Q: The target is the lactose-specific IIa component of the PTS system from Bacillota: MTKEDVQMLAFQMISLAGNAMDCFYNSLLEKQQGNQQQSDELFEEGEKNLNECHQIQTNLIQEETRGGELPYSLIMTHAQDHFTNALNWKMMVKLLMNDKT

The starting binder is a nanobody: QVQLQESGGGLVQPGGSLRLSCAASGFTSIYRPMSWVRQAPGEGREWVSYIFSFYGITYYADSVKGRFTIARDNVKNTLYLLMDSLKSDDTAVYYCARYRFFLGNPPDYSPIDVWGQGTQVTVSS

Co-folded model of the target and the binder:
């Protein structure tokens, strides 16, 4: 892969993960306002975006494991941070939505 | 639900200018790119311009490069298309569109999840 290819994938990951974070955040807000259907739809949209971001990461790991060349990119480092933040938002929102008290 | 509504179209003479606006209602995200797409009578849709404002990334079709400018006001949730040096070939219905995510090859419409209703631009003498 070229450095430009890695950068374009990084922008795609940032977009997907950023959207997922926004979806999870707003899903919680809708639930708190009593809008359960809208909350569920946003959460599912967040999961779709996060899963697509994870697939890009998985494909990159598979390429590296097969001996493929992955040029370093600072933008890709930021993309991994966005992915981790989106995962954390999913877990936090899921816990808060499953509160039985 | 997100809805997109274009405005600012109209009749203009060749060489004239117009500014199109696209107001978004409902939830939006700075991580979602947006674009302008046009459709002339009896023709397919033609991508015009694309913006991913999070990184300031913009693209233009060769047919409009240097004449049109895309801009996004994320505070007002409004997308703009500034059209200068208009030609009769620019006559079309102009749609704004929102992408689900960044895809670095802008003529690909597959990630578009919301379309506006369109605004008519007519360039005639």
């Amino acid at each position: 892969m070229t450095k430009e290819d890695v950068q374009m994938l990084a922008f795609q990951m940032i977009s997907l993960a950023g959207n997922a974070m926004d979806c999870f955040y707003n899903s919680l807000l809708e639930k708190q306002q009593g809008n359960q259907q809208q909350s569920d739809e946003l959460f599912e949209e967040g999961e779709k975006n996060l899963n697509e971001c994870h697939q890009i990461q998985t494909n990159l790991i598979q390429e590296e494991t097969r001996g493929g060349e992955l040029p370093y990119s600072l933008i890709m480092t930021h993309a991994q941070d966005h992915f981790t933040n989106a995962l954390n938002w999913k877990m936090m929102v899921k816990l808060l939505m499953n509160d039985k008290t | 639900q997100v809805q997109l509504q274009e405005s600012g179209g109209g009749l203009v003479q060749p060489g004239g200018s117009l500014r199109l606006s696209c107001a978004a209602s409902g939830f939006t995200s700075i991580y979602r790119p947006m674009s302008w797409v046009r459709q002339a009578p009896g023709e397919g849709r033609e991508w015009v311009s694309y913006i991913f404002s999070f990184y300031g990334i913009t693209y233009y079709a060769d047919s409009v490069k240097g004449r049109f400018t895309i801009a996004r006001d994320n505070v007002k949730n409004t997308l703009y298309l500034l059209m200068d040096s208009l030609k009769s070939d620019d006559t079309a219905v102009y749609y704004c569109a929102r992408y689900r995510f960044f895809l670095g090859n802008p003529p690909d419409y597959s990630p578009i999840d919301v379309w506006g209703q369109g605004t008519q631009v007519t360039v005639s003498s």

Where do they meet?

A: On a helical surface of the target. The binder's CDR1 lies around target S15, N19 and D22, and CDR2 covers target F11 and I14. CDR3 reaches target M8, Q12, L16 and E52. Numbering is sequential along each chain, with no antibody scheme. Every structure and binding outcome here is computed rather than measured.

Q: Is S29I expected to increase the binder's affinity?

A: No, a large decrease is expected. In CDR1, S29 hydrogen-bonds to target D22. Isoleucine adds bulk and cannot make that bond, which may be why no reliable pose emerges.

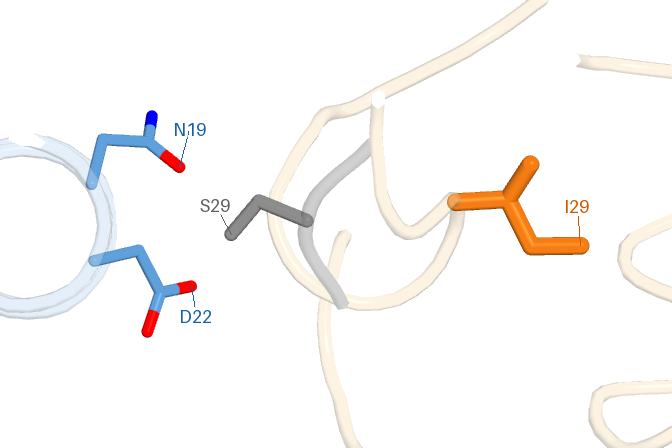
S29I laid onto the earlier pose near target N19 and D22, with the old side chain gray, the new one orange and target residues blue. These views use one predicted model apiece and draw its polar contacts as dashes; the discussion ignores those that don't recur across predictions.

Q: Is the interaction likely to be reinforced by R32Q?

A: Yes, likely reinforced, making this the current lead. The CDR1 glutamine still rests against target N19 but gives up arginine's salt bridge to target E45, so these contacts don't explain the gain.

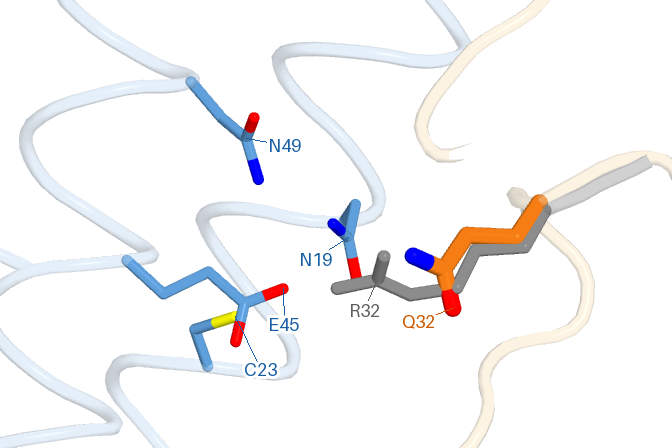
R32Q with target N19, C23, E45 and N49.

Q: Suppose someone swaps in F27V and Q32T. Is that an upgrade?

A: No, a large predicted downgrade, with an uncertain pose. In CDR1, F27 lies against target D22, C23, N26 and L42, and Q32 against target N19. Shorter side chains may not reach, but this step cannot separate the two replacements.

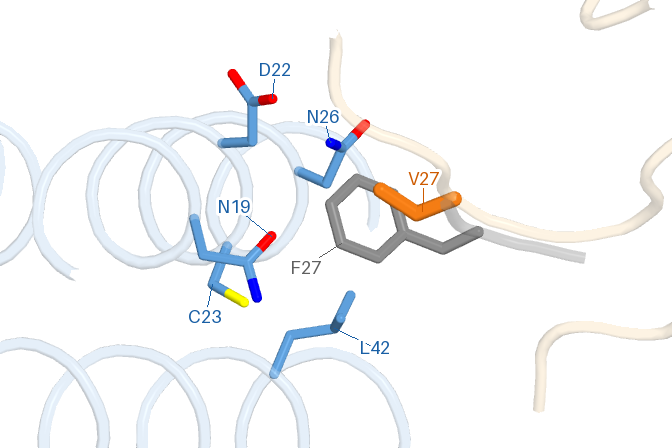
F27V with target N19, D22, C23, N26 and L42.

Q: With R100T, does the binder become less sticky?

A: Yes, far less sticky in the prediction. In CDR3, R100 makes a salt bridge with target E52 and a hydrogen bond to target N49, apparently outweighing the like charge of nearby target K48. Threonine is short and neutral, and the variant has no dependable pose.

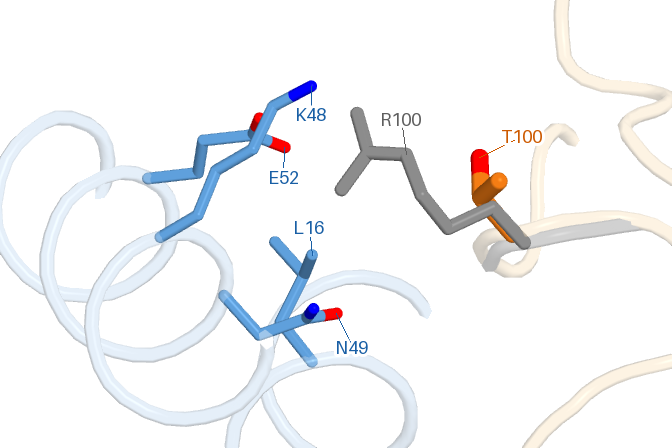
R100T with target L16, K48, N49 and E52.

Q: Would F52H hurt the binder's grip?

A: Yes, predicted binding weakens greatly. In CDR2, F52 touches target F11 and S15. The more polar histidine may suit that packing poorly, though its placement is uncertain.

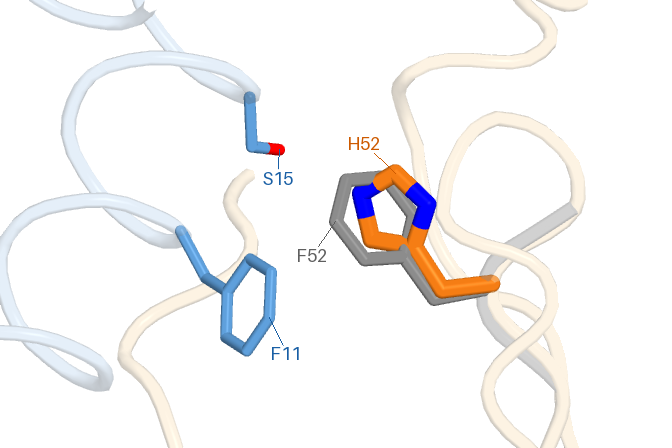
F52H laid onto the earlier pose, with target F11 and S15.

Q: Give me a call on F101L: keep, cut, or indifferent?

A: Cut; computed binding worsens. This CDR3 ring sits against target Q12 and L16. Leucine stays hydrophobic but perhaps covers them less well; there is no trustworthy pose to check.

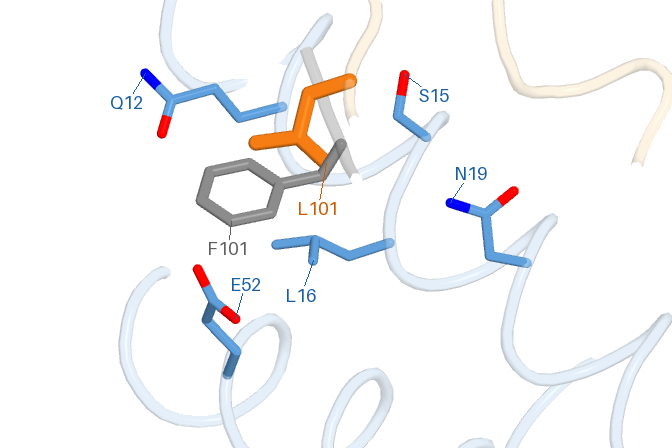
F101L with target Q12, S15, L16, N19 and E52.

Q: Is F54Y expected to raise affinity?

A: Yes, an increase is expected, and it joins the current lead. The CDR2 ring still meets target I14 and H82, and now hydrogen-bonds to target H78 and H82. A hydroxyl suits histidine neighbors, which probably outweighs the lost contact between binder F52 and target F11.

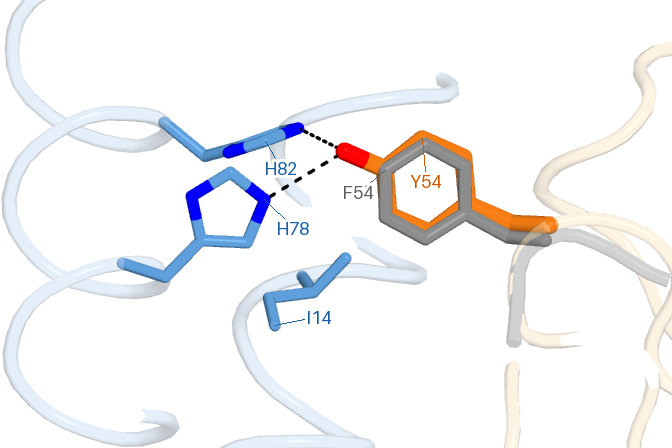
F54Y with target I14, H78 and H82.

Q: Is P33N likely to reinforce the interaction?

A: No, it is likely to undermine it badly, and the pose becomes unclear. P33 only grazes target S15, so contacts explain little. Proline's rigidity may help shape CDR1.

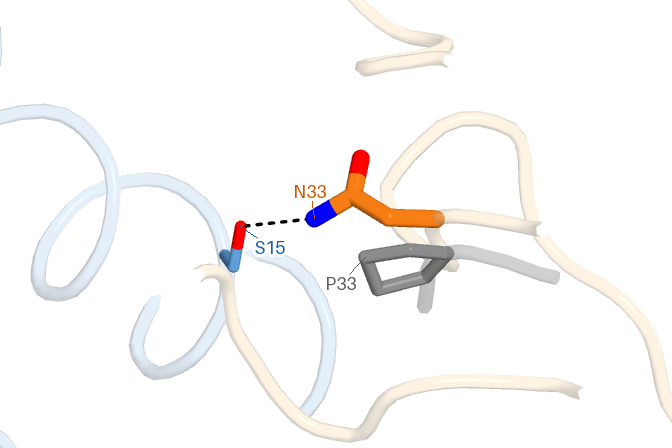
P33N with target S15.

Q: Would swapping in R100L be an upgrade?

A: No, a predicted downgrade. Leucine loses the bonds to target N49 and E52 and merely brushes target S15, again suggesting a need for a long, positive side chain. Elsewhere, binder S29 and L103 gain contacts with target N19 and M8, while CDR2 loses some packing against target F11, I14 and S15.

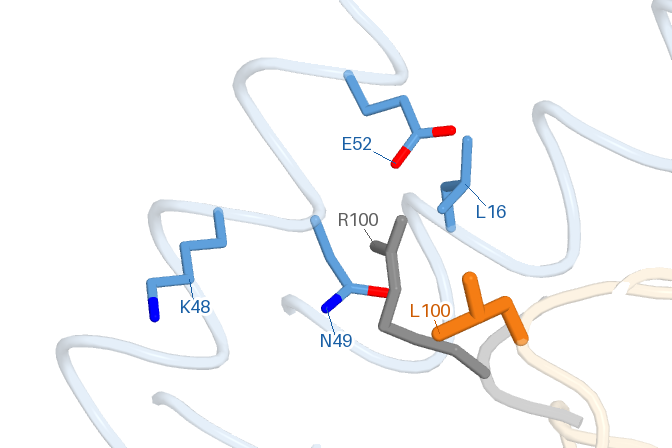
R100L with target L16, K48, N49 and E52.

Q: With Y31L and F102I together, is the binder less sticky?

A: Yes, much less sticky as modelled, with no settled pose. In CDR1, Y31 spreads over target I14, S15, G18, N19 and D22 and hydrogen-bonds to target H82. In CDR3, F102 covers target M8, F11 and Q12. Both also have backbone hydrogen bonds with target S15. Losing either ring could be responsible.

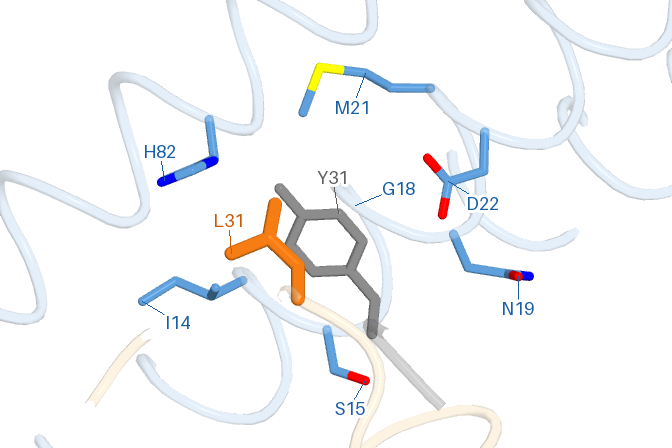
Y31L with target I14, S15, G18, N19, M21, D22 and H82.

Q: Would M34Y loosen the grip?

A: No, binding is expected to hold about steady. Neither side chain at this CDR1 position touches the target consistently, although binder D113 now sits near the similarly charged target E45. The current lead retains methionine.

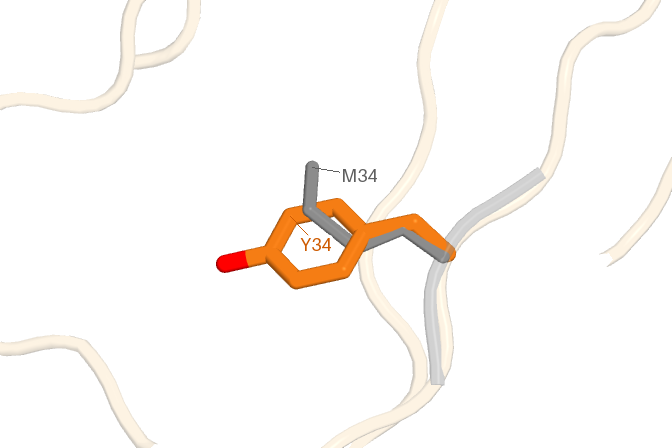
M34Y, with no target residue close enough to draw.

Q: What is your call on Y55L with G104R: keep, cut, or indifferent?

A: Keep both; predicted binding improves. In CDR2, L55 holds on to target F11 but loses target I14. In CDR3, glycine hardly reaches target M8, whereas arginine lies against it and forms a salt bridge with target D5. That charge pairing plausibly helps, but the step isolates neither replacement.

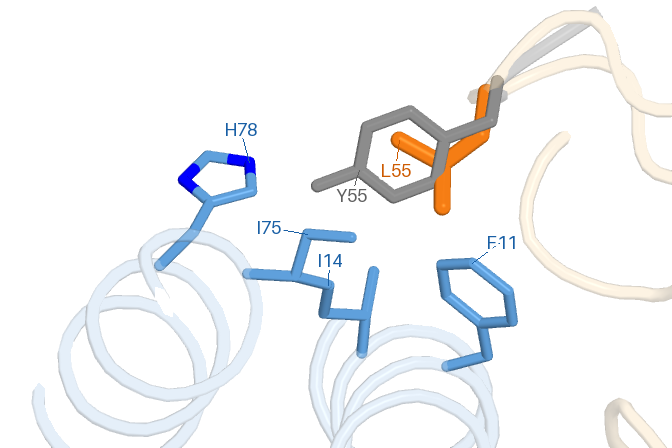
Y55L with target F11, I14, I75 and H78.

Q: Are S29D and R100E together expected to increase affinity?

A: No, a large decrease is expected, and no clear pose forms. Binder S29 and R100 bond to target D22 and E52, respectively, so each replacement would put an acid beside an acid. Repulsion at either place could contribute.

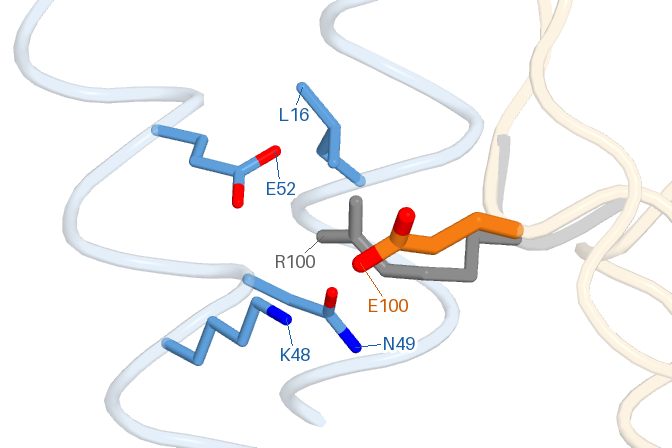
R100E laid onto the earlier pose, with target L16, K48, N49 and E52.

Q: Is the interaction likely to be reinforced by P107A?

A: Yes, likely reinforced, and the current lead takes it on. Neither proline nor alanine makes lasting target contact from this CDR3 position, so contacts leave the gain unexplained.

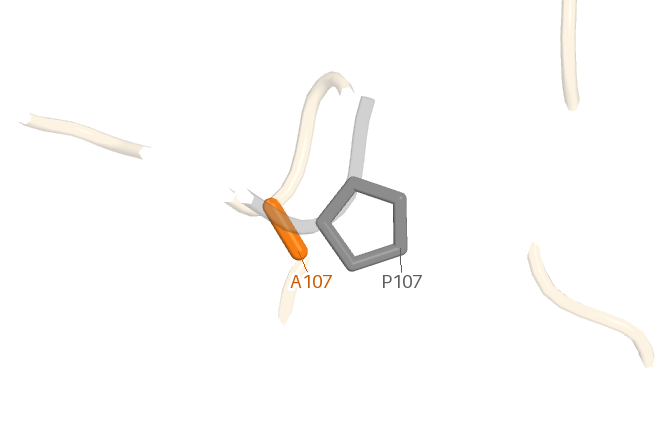
P107A, with no target residue close enough to draw.

Q: Suppose F102T goes in. Is that an upgrade?

A: No, a large computed downgrade. Threonine only skims target M8 and Q12, losing the packing against target F11 and the backbone hydrogen bond with target S15. This patch seems to need a large hydrophobic side chain.

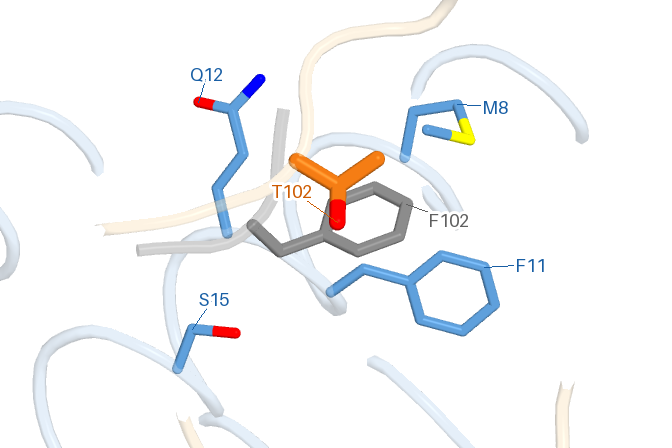
F102T with target M8, F11, Q12 and S15.

Q: Does Y31V make the binder less sticky?

A: Yes, it is predicted to be far less sticky. Tyrosine's broad footprint shrinks to target G18 alone, and its hydrogen bonds disappear. Binder F27 also loses target C23 and L42, and binder Y54 stops packing against target H78, suggesting that Y31 steadies its neighbors.

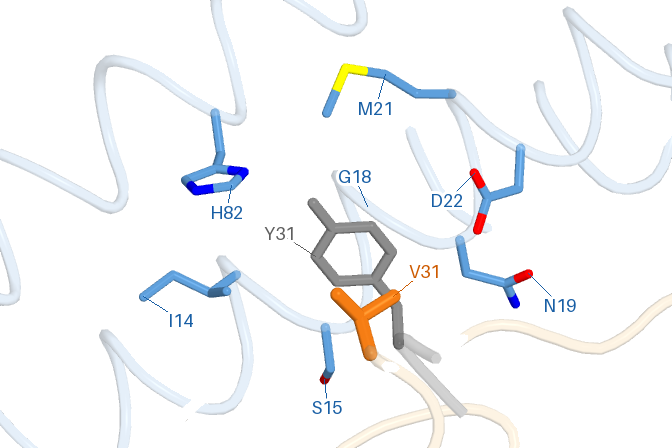
Y31V with target I14, S15, G18, N19, M21, D22 and H82.

Q: Would P33R hurt the grip?

A: Yes, modelled binding weakens sharply, leaving the pose unresolved. Proline's light touch on target S15 hardly accounts for that. Since asparagine also fares badly here, a role in loop shape seems plausible.

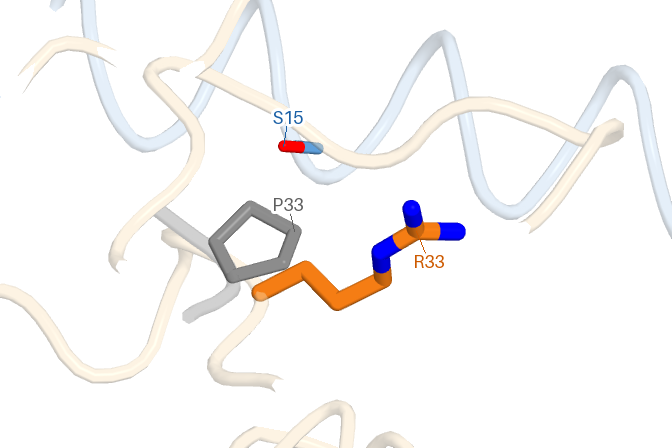
P33R with target S15.

Q: Which design comes out best overall?

A: The one carrying R32Q, F54Y, Y55L, G104R and P107A. It is predicted to bind far better than the start, with a confidently modelled interface: QVQLQESGGGLVQPGGSLRLSCAASGFTSIYQPMSWVRQAPGEGREWVSYIFSYLGITYYADSVKGRFTIARDNVKNTLYLLMDSLKSDDTAVYYCARYRFFLRNPADYSPIDVWGQGTQVTVSS

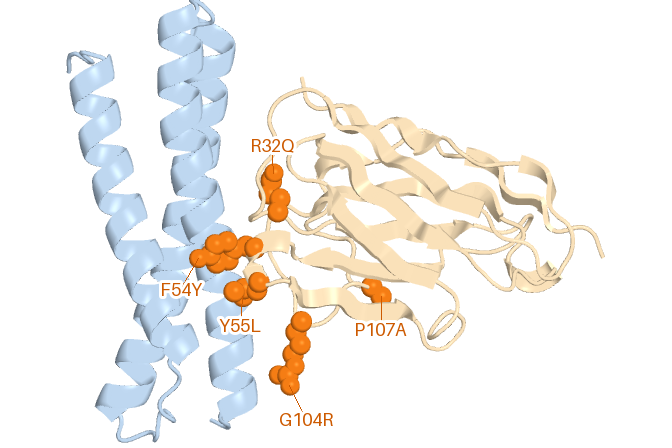
The whole final complex, with the target pale blue, the binder pale orange and side chains that differ from the start as orange spheres.

Q: What does this target want from a binder?

A: The predictions favor aromatic rings against its helices: binder Y31 around target S15 and G18, binder F102 over target M8 and F11, binder F101 on target Q12 and L16, and binder F52 beside target S15. Binder F27 also packs broadly, though its replacement is never tested alone.

Around those rings, they favor matched polar partners: a small hydroxyl at binder position 29 for target D22, tyrosine at 54 for target H78, and arginine at 100 for target N49 and E52. Binder R104, which pairs with target E4 and D5 in the final design, is favored jointly with binder L55. Glutamine at binder position 32 and alanine at 107 are preferred for unclear reasons.

They argue against shrinking the binder's rings at 31, 52, 101 and 102, removing its positive charge at 100, putting hydrophobic bulk at 29, replacing its P33, or facing the target's acidic residues with more acids.